# Substitutions in an antibody against a UrcA family protein

Target, a UrcA family protein from an Alphaproteobacteria bacterium: MSRQLTLQATLILFLSAGPSAACDPEEMINELRAQCRDAITSAVTLIEPLKPALAAPDRNTVESKIKEATELCNSDKYSDGYTVTAKLARFIGHLEARSGIAPQL

Starting antibody Fv: VH: QVQLVQSGGGVVQPRRSLRLSCAASGFTLRDYSMHWVRQAPGKGLEWVAVISASGRMIYYADSVKGRFTVSRDNSKNTLYLQMNSLRAEDTSVYYCARLQQFDPSGDSFDLYLDTWGQGTLVTVSS VL: QPVLTQPPSASGSPGQRVTISCSGSSSNIGSFGVNWYQQLPGTAPKLLIYSDDKRPSGVPDRFSGSKSGTSASLAISGLQSEDEAVYYCAARDVSRNSPWVFGGGTKLTVL

Co-folded model of the target and the binder:
């Protein structure tokens, strides 16, 4: 019960965030996709300086996760896209620490 | 065909305002981060501003921060640059440009400005 | 003052090969892909090369790019009169205030 109410309340809050434009389900979906894609862009800009020092296994992992998150955002699976992107950001933090590069905040 | 068509330039006195427009066709503007880049007469290229796809991340060059505002109208698929408190050193051709990141044929690390508008001249003189 | 250093001019005869250099630092070329733009007189920049050595569709293969350390190079083979333009290198930089840095441009003259 509480899980379904939480999901429905979250969706209602998103749909009611603004005037008439915020009540349009297609416009809300398009905005969620844009935010999902923004998260990926942010992760890519954080990982770019590490690229020369990435060993092949780490590079393959990063590339695979970027592609996975992109497919999820484009398939309207925004929660899954955010989850993959968040795990990638944690992995980037690990790579930064190992490489002696200060995190970008 | 992916295209950026610009308008809104002109000659303006110092301390006045001007708004530039950049209309996108062949793609949805809010799917991409968009950049403004300018070029003073006879000079090189200088980055001015960026707005992220969602519009939630907006950054400016120090030379224009506090005076310029990037915005867009998704229903018109159009990007804007509002330029206030204009100075002579703002005299430039202003370009809008699209950040490509999501090209399926590209490297997932590839970030580049793939499409540029034709440019709009802004002249600030008394 | 441009962040990336390019020679201000270059020249070559039709059919010859010309190379344009671009020098940067570990904060830009050393960390990020290098892009090259062609600017014909009175026109907007056009992307020629991205990610050091990749050509977008429609760019002839006589344009090629390379990078070594903090330096990059654009090579133009089979030089044509239509190649007369200013060429800019560009890269991202770790600086948060200017995510794109550019070279000063190289004016190519076809003799």
């Amino acid at each position: 019960m509480s899980r379904q109410l939480t999901l429905q309340a979250t969706l209602i809050l998103f749909l009611s965030a603004g005037p008439s434009a915020a009540c349009d389900p297609e416009e809300m979906i398009n905005e969620l996709r844009a935010q999902c894609r923004d998260a990926i862009t942010s992760a890519v800009t954080l990982i770019e300086p590490l690229k020369p020092a990435l060993a092949a296994p780490d590079r393959n992992t990063v590339e695979s996760k970027i592609k996975e998150a992109t497919e999820l955002c484009n398939s309207d699976k925004y929660s899954d896209g955010y989850t993959v992107t968040a795990k990638l950001a944690r992995f980037i933090g690990h790579l930064e620490a190992r490489s002696g590069i200060a995190p970008q905040l | 065909q992916v295209q950026l068509v610009q308008s809104g330039g002109g000659v303006v006195q110092p301390r006045r305002s001007l708004r530039l427009s950049c209309a996108a066709s062949g793609f949805t503007l809010r799917d991409y981060s968009m950049h403004w880049v300018r070029q003073a007469p006879g000079k090189g290229l200088e980055w001015v501003a960026v707005i992220s796809a969602s519009g939630r991340m907006i950054y400016y060059a120090d030379s224009v921060k506090g005076r310029f505002t990037v915005s867009r109208d998704n229903s018109k698929n159009t990007l804007y640059l509002q330029m206030n408190s204009l100075r002579a050193e703002d005299t430039s051709v202003y370009y809008c440009a699209r950040l490509q990141q999501f090209d399926p044929s590209g490297d997932s690390f590839d970030l580049y400005l793939d499409t540029w508008g034709q440019g709009t001249l802004v002249t600030v003189s008394s | 003052q441009p962040v990336l250093t390019q020679p201000p001019s270059a020249s070559g005869s039709p059919g010859q090969r010309v190379t344009i250099s671009c020098s940067g630092s570990s904060s830009n070329i050393g960390s990020f892909g290098v892009n090259w733009y062609q600017q014909l007189p009175g026109t907007a920049p056009k992307l020629l090369i991205y990610s050091d050595d990749k050509r977008p569709s429609g760019v002839p293969d006589r344009f090629s790019g390379s990078k070594s350390g903090t330096s990059a190079s654009l090579a133009i083979s089979g030089l044509q009169s239509e190649d007369e333009a200013v060429y800019y290198c560009a890269a991202r930089d770790v600086s948060r205030n200017s995510p794109w840095v550019f070279g000063g441009g190289t004016k190519l003259t076809v003799l």

The site is mostly helical, running from about target Asn30 to Pro52 and including a second stretch around target Ile66. Numbering is sequential along each chain, and antibody residues are labelled heavy or light. All structures and binding effects here are computed, and none has been measured. Each variant is built on and compared with the incumbent, the best design so far.

## The heavy loops and the light-chain edge

Q: What does heavy Ser52Asp/Gly55Ala/Gln101Asn/Leu111Tyr do?

A: Heavy Ser52 hydrogen-bonds to target Asp38, which heavy Gly55 grazes. Heavy Gln101 hydrogen-bonds to target Thr41 and, like heavy Leu111, touches target Val44. The variant is predicted to bind far worse, and no reliable pose emerges. Placing an aspartate beside target Asp38 may cause repulsion, though any of the substitutions could contribute.

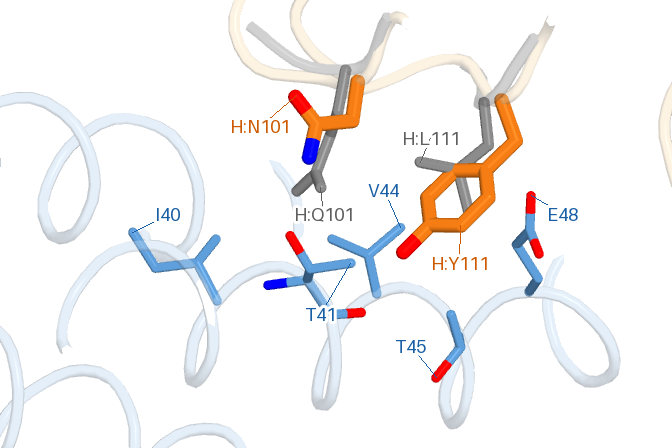
Heavy Leu111Tyr and Gln101Asn, overlaid on the earlier pose near target Thr41, Val44 and Glu48, with old side chains gray, new ones orange and target residues blue. Here and below, any dashes link polar atoms that lie close in one sampled model; the discussion ignores those that don't recur across predictions.

Q: What happens with light Phe32Ala?

A: The phenylalanine rests against target Glu48 and Pro49. Trimming it is predicted to boost binding greatly, and this variant becomes the incumbent. Alanine only brushes target Glu48 and Lys51, while heavy Gln101 gains contacts with target Ile40 and the backbone of Arg37. The ring may have kept the antibody from seating well.

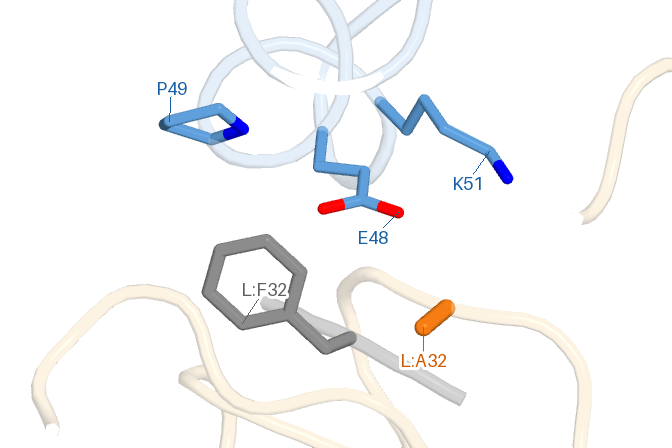
Light Phe32Ala beside target Glu48, Pro49 and Lys51.

Q: How does heavy Gln101Ile with light Gly33Ser/Arg92Ala/Arg96Lys fare?

A: Heavy Gln101 hydrogen-bonds to target Arg37 and Thr41, and light Arg92 to target Thr45, besides forming a salt bridge with target Glu48. Light Gly33 grazes target Lys51, and light Arg96 has no lasting contact. The modelled interaction gets much weaker. Isoleucine touches target Ile40 and Thr41 without hydrogen bonds, and light Ala92 loses hold of the target. These polar losses probably outweigh a new backbone hydrogen bond between light Ser33 and target Glu48.

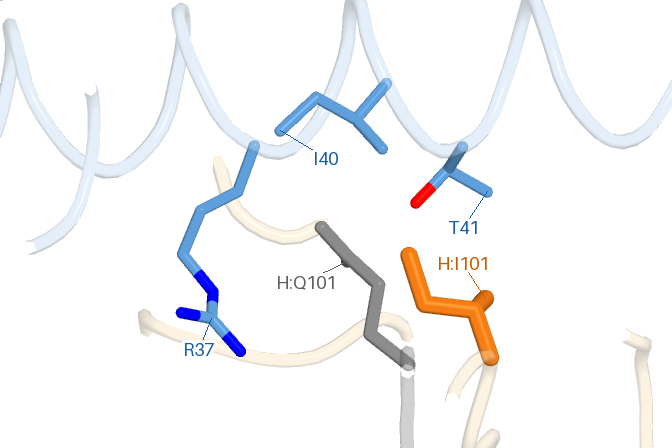
Heavy Gln101Ile with target Arg37, Ile40 and Thr41.

Q: What about light Gly30Asp/Asn97Phe?

A: Light Gly30 skims target Pro52, and light Asn97 makes no stable contact. The pair is predicted to bind better and becomes the incumbent. The aspartate lies against target Pro52, and light Ser98 gains a hydrogen bond to target Glu48, while the phenylalanine has no steady partner. A better-fitting edge is plausible, but neither substitution can be credited alone.

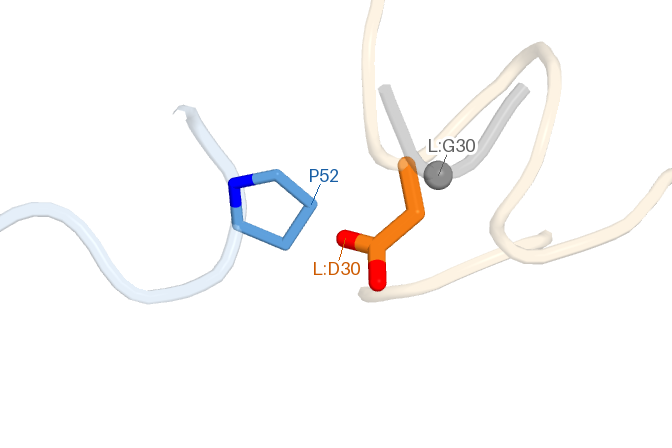
Light Gly30Asp next to target Pro52.

## Around target Asp38, Lys51 and Pro52

Q: What follows from heavy Ala53Trp/Leu111Tyr?

A: Heavy Ala53 touches target Ala34 and hydrogen-bonds through its backbone to target Asp38, while heavy Leu111 sits on target Val44. These substitutions are predicted to diminish binding sharply. Tryptophan spreads onto target Arg37 and Thr41, and tyrosine hydrogen-bonds to target Glu48. However, the pose shifts, breaking the links from heavy Gln101 to target Arg37 and heavy Asp110 to target Lys51. The added bulk probably displaces the antibody.

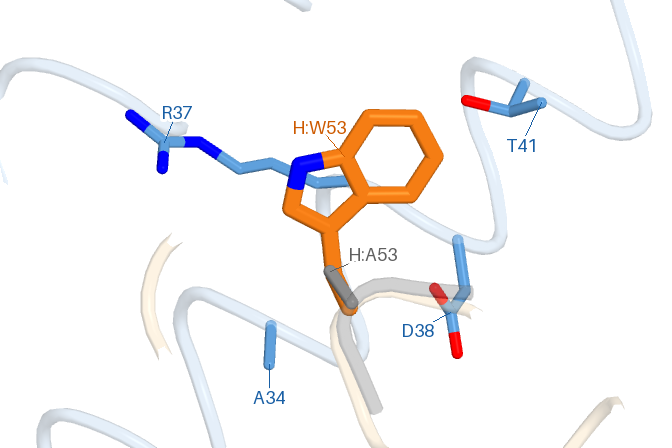
Heavy Ala53Trp among target Ala34, Arg37, Asp38 and Thr41.

Q: What is the effect of heavy Asp110Tyr?

A: The aspartate forms a salt bridge with target Lys51. With tyrosine, the modelled interaction gets weaker. The ring still touches the lysine, but heavy Phe109 loses contact with target Val44, and light Ser98 with target Glu48. Packing seems a poor replacement for the charge pair.

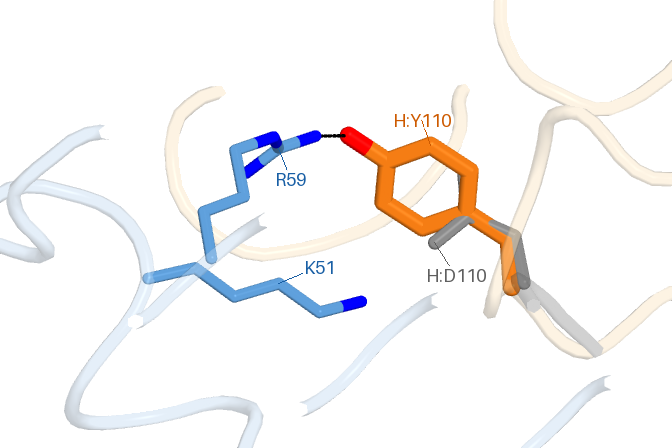
Heavy Asp110Tyr near target Lys51 and Arg59.

Q: And light Asp30Met?

A: The aspartate lies against target Pro52. Predicted binding is essentially unchanged, so the incumbent stays. Methionine makes the same contact, suggesting that negative charge is not needed here.

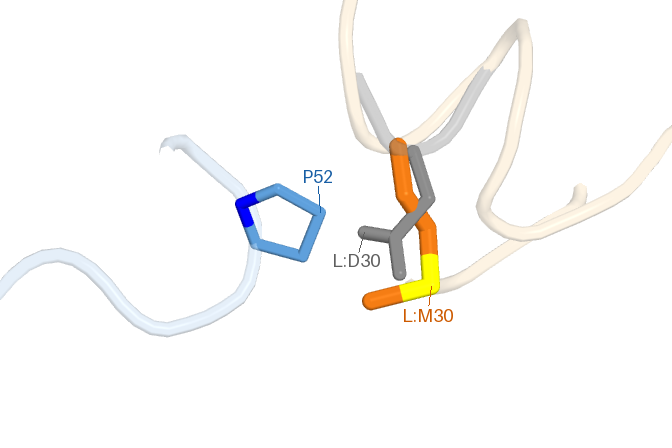
Light Asp30Met beside target Pro52.

## The heavy CDR3 loop and its neighbours

Q: How does heavy Ser52Asn/Phe109Trp with light Asp30Tyr/Val94Tyr compare?

A: Heavy Ser52 hydrogen-bonds to target Asp38, and heavy Phe109 nestles among target Val44, Ile47, Lys51, Val62, Glu63 and Ile66. Light Asp30 touches target Pro52, and light Val94 touches target Glu48 and Pro49. The variant is predicted to bind about equally well and is not kept. Asparagine retains the hydrogen bond, tryptophan fills the same patch, and the tyrosines touch the two prolines. Preserving the main contacts may explain the tie.

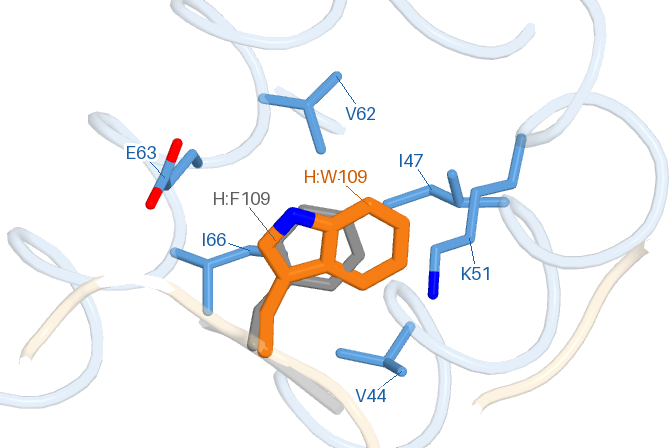
Heavy Phe109Trp among target Val44, Ile47, Lys51, Val62, Glu63 and Ile66.

Q: What does heavy Phe102Arg change?

A: The phenylalanine only brushes target Thr70 and Asn74. The variant is predicted to bind worse. Arginine finds no stable partner, and neighbouring heavy Gln101 loses its hydrogen bonds to target Arg37 and Thr41. The ring may help hold the loop in shape.

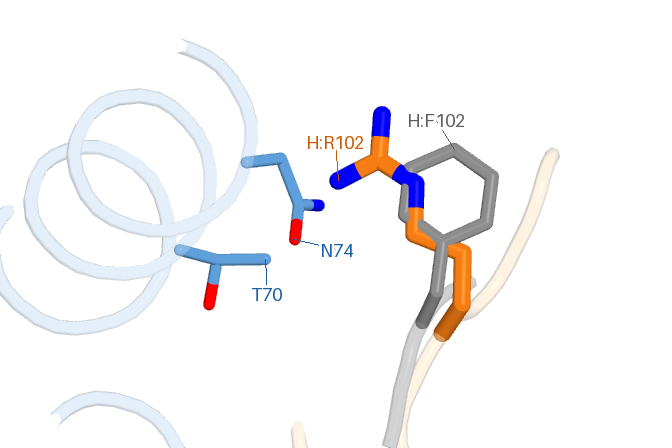
Heavy Phe102Arg near target Thr70 and Asn74.

Q: What comes of heavy Leu99Tyr/Phe109Ile with light Ser31Asp/Ser98Asp?

A: Heavy Leu99 grazes target Thr41, and heavy Phe109 fills the patch around target Ile47. Both light serines hydrogen-bond to target Glu48, and light Ser31 also to target Lys51. The set is predicted to diminish binding severely and yields no dependable pose. Aspartates near target Glu48 could be repelled, and isoleucine may underfill the patch, but these effects cannot be separated.

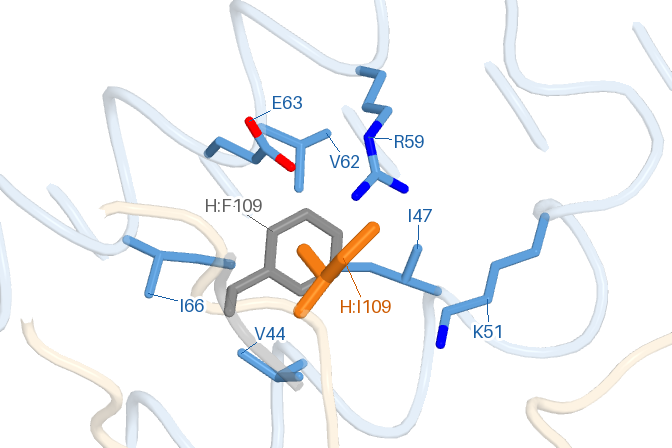
Heavy Phe109Ile with surrounding target residues, including Val44, Ile47, Val62 and Ile66.

## The rim of the site

Q: How does heavy Arg30Leu/Ser33His/Arg56Val with light Val94Gln perform?

A: Both heavy arginines form salt bridges with target Glu31, and heavy Arg30 also with target Glu27. Heavy Ser33 skims target Asp38, and light Val94 touches target Glu48 and Pro49. The modelled interaction gets far weaker. Leucine touches target Asn30 and Ala34, histidine meets target Asp38 and Thr41, and glutamine hydrogen-bonds to target Glu48, but heavy Val56 has no steady contact. Removing both partners of target Glu31, or crowding by histidine, may be responsible.

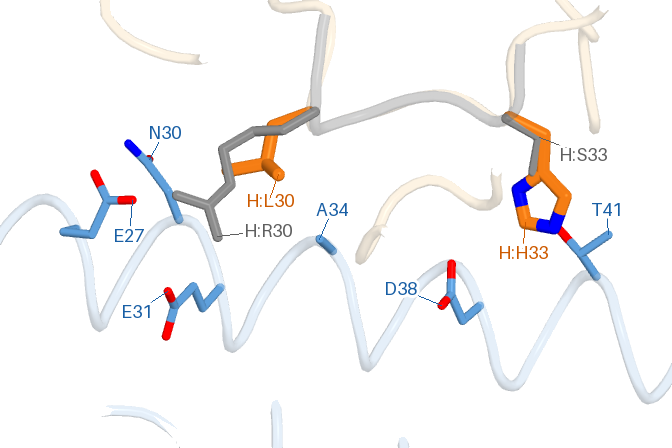
Heavy Arg30Leu and Ser33His with target Glu27, Asn30, Glu31, Ala34, Asp38 and Thr41.

Q: What about heavy Arg30Leu with light Ser31Gly/Asp52Asn/Ser98Gly?

A: Heavy Arg30 pairs with target Glu27 and Glu31. The light serines hydrogen-bond to target Glu48, light Ser31 also to target Lys51, and light Asp52 has no lasting contact. This combination is predicted to boost binding and becomes the incumbent. Leucine lies on target Asn30, Arg33 and Ala34, and light Gly31 keeps the backbone bond to target Lys51. Heavy Asp31 gains a salt bridge with target Arg37, and light Val94 a backbone bond to target Gln104. These gains may outweigh the lost bonds. Since heavy Leu30 also appears in the preceding variant, its companions evidently matter.

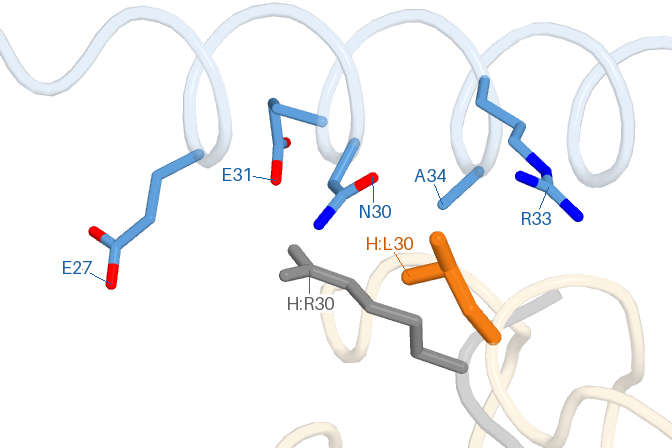
Heavy Arg30Leu with target Glu27, Asn30, Glu31, Arg33 and Ala34.

Q: What happens with heavy Gly106Tyr?

A: The glycine grazes target Lys67. The modelled interaction stays about level, and the incumbent remains. Tyrosine makes no steady contact, while heavy Phe109 trades target Val44, Ile47 and Lys51 for Lys67. The contacts do not explain why this costs so little.

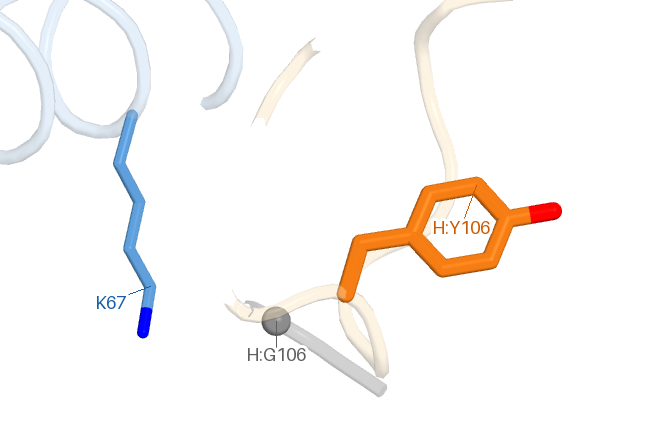
Heavy Gly106Tyr near target Lys67.

Q: How does heavy Ser54Tyr with light Arg92Ile fare?

A: Heavy Ser54 touches target Ala34 and hydrogen-bonds to target Asp38, while light Arg92 forms a salt bridge with target Glu48. The pair is predicted to bind much worse, with no trustworthy pose. Tyrosine may be too large against the helix, and isoleucine cannot pair with glutamate. Either could account for the result.

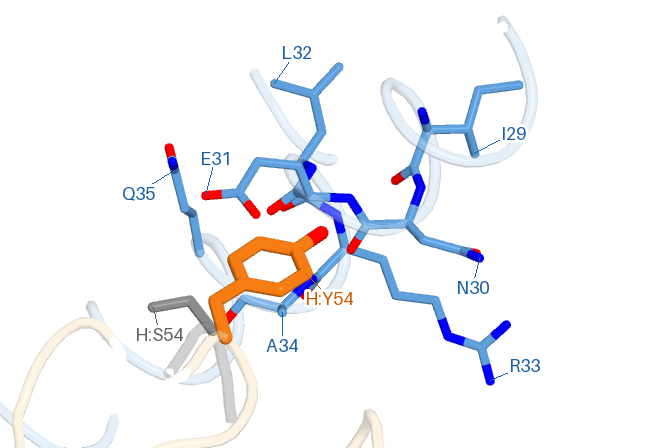
Heavy Ser54Tyr, overlaid on the earlier pose, beside target Ile29 through Gln35.

## What the target wants

The best design carries heavy Arg30Leu and light Gly30Asp/Ser31Gly/Phe32Ala/Asp52Asn/Asn97Phe/Ser98Gly. It is predicted to bind far better than the start, with a confidently modelled interface in which light Phe97 now touches target Thr41 and Thr45.

Its sequence: VH: QVQLVQSGGGVVQPRRSLRLSCAASGFTLLDYSMHWVRQAPGKGLEWVAVISASGRMIYYADSVKGRFTVSRDNSKNTLYLQMNSLRAEDTSVYYCARLQQFDPSGDSFDLYLDTWGQGTLVTVSS VL: QPVLTQPPSASGSPGQRVTISCSGSSSNIDGAGVNWYQQLPGTAPKLLIYSNDKRPSGVPDRFSGSKSGTSASLAISGLQSEDEAVYYCAARDVSRFGPWVFGGGTKLTVL

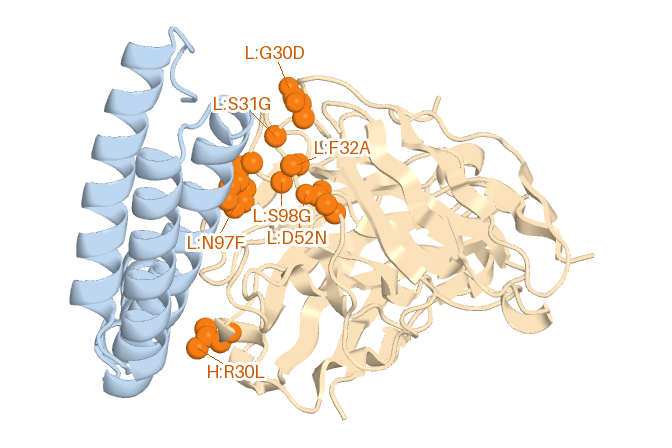
The whole final complex, with the target pale blue, the antibody pale orange and side chains that differ from the start as orange spheres.

The predictions favor an aromatic side chain at heavy 109 for the hydrophobic patch around target Ile47 and Ile66, and compact residues at heavy 52 to 54 that hydrogen-bond to target Asp38. They favor heavy Gln101 bonding to target Arg37 and Thr41, with heavy Phe102 beside it. The favored charge pairs are heavy Asp110 with target Lys51, light Arg92 with target Glu48, heavy Arg56 with target Glu31, and heavy Asp31 with target Arg33 and Arg37. Light 32 does better small, while light 30 accepts varied side chains.

The same predictions argue against new acids near target Asp38 or Glu48, large rings at heavy 53, 54 or 111, and removal of light Arg92. These cautions come from combined substitutions, so they are less certain than the single-substitution results at light 32, heavy 102 and heavy 110.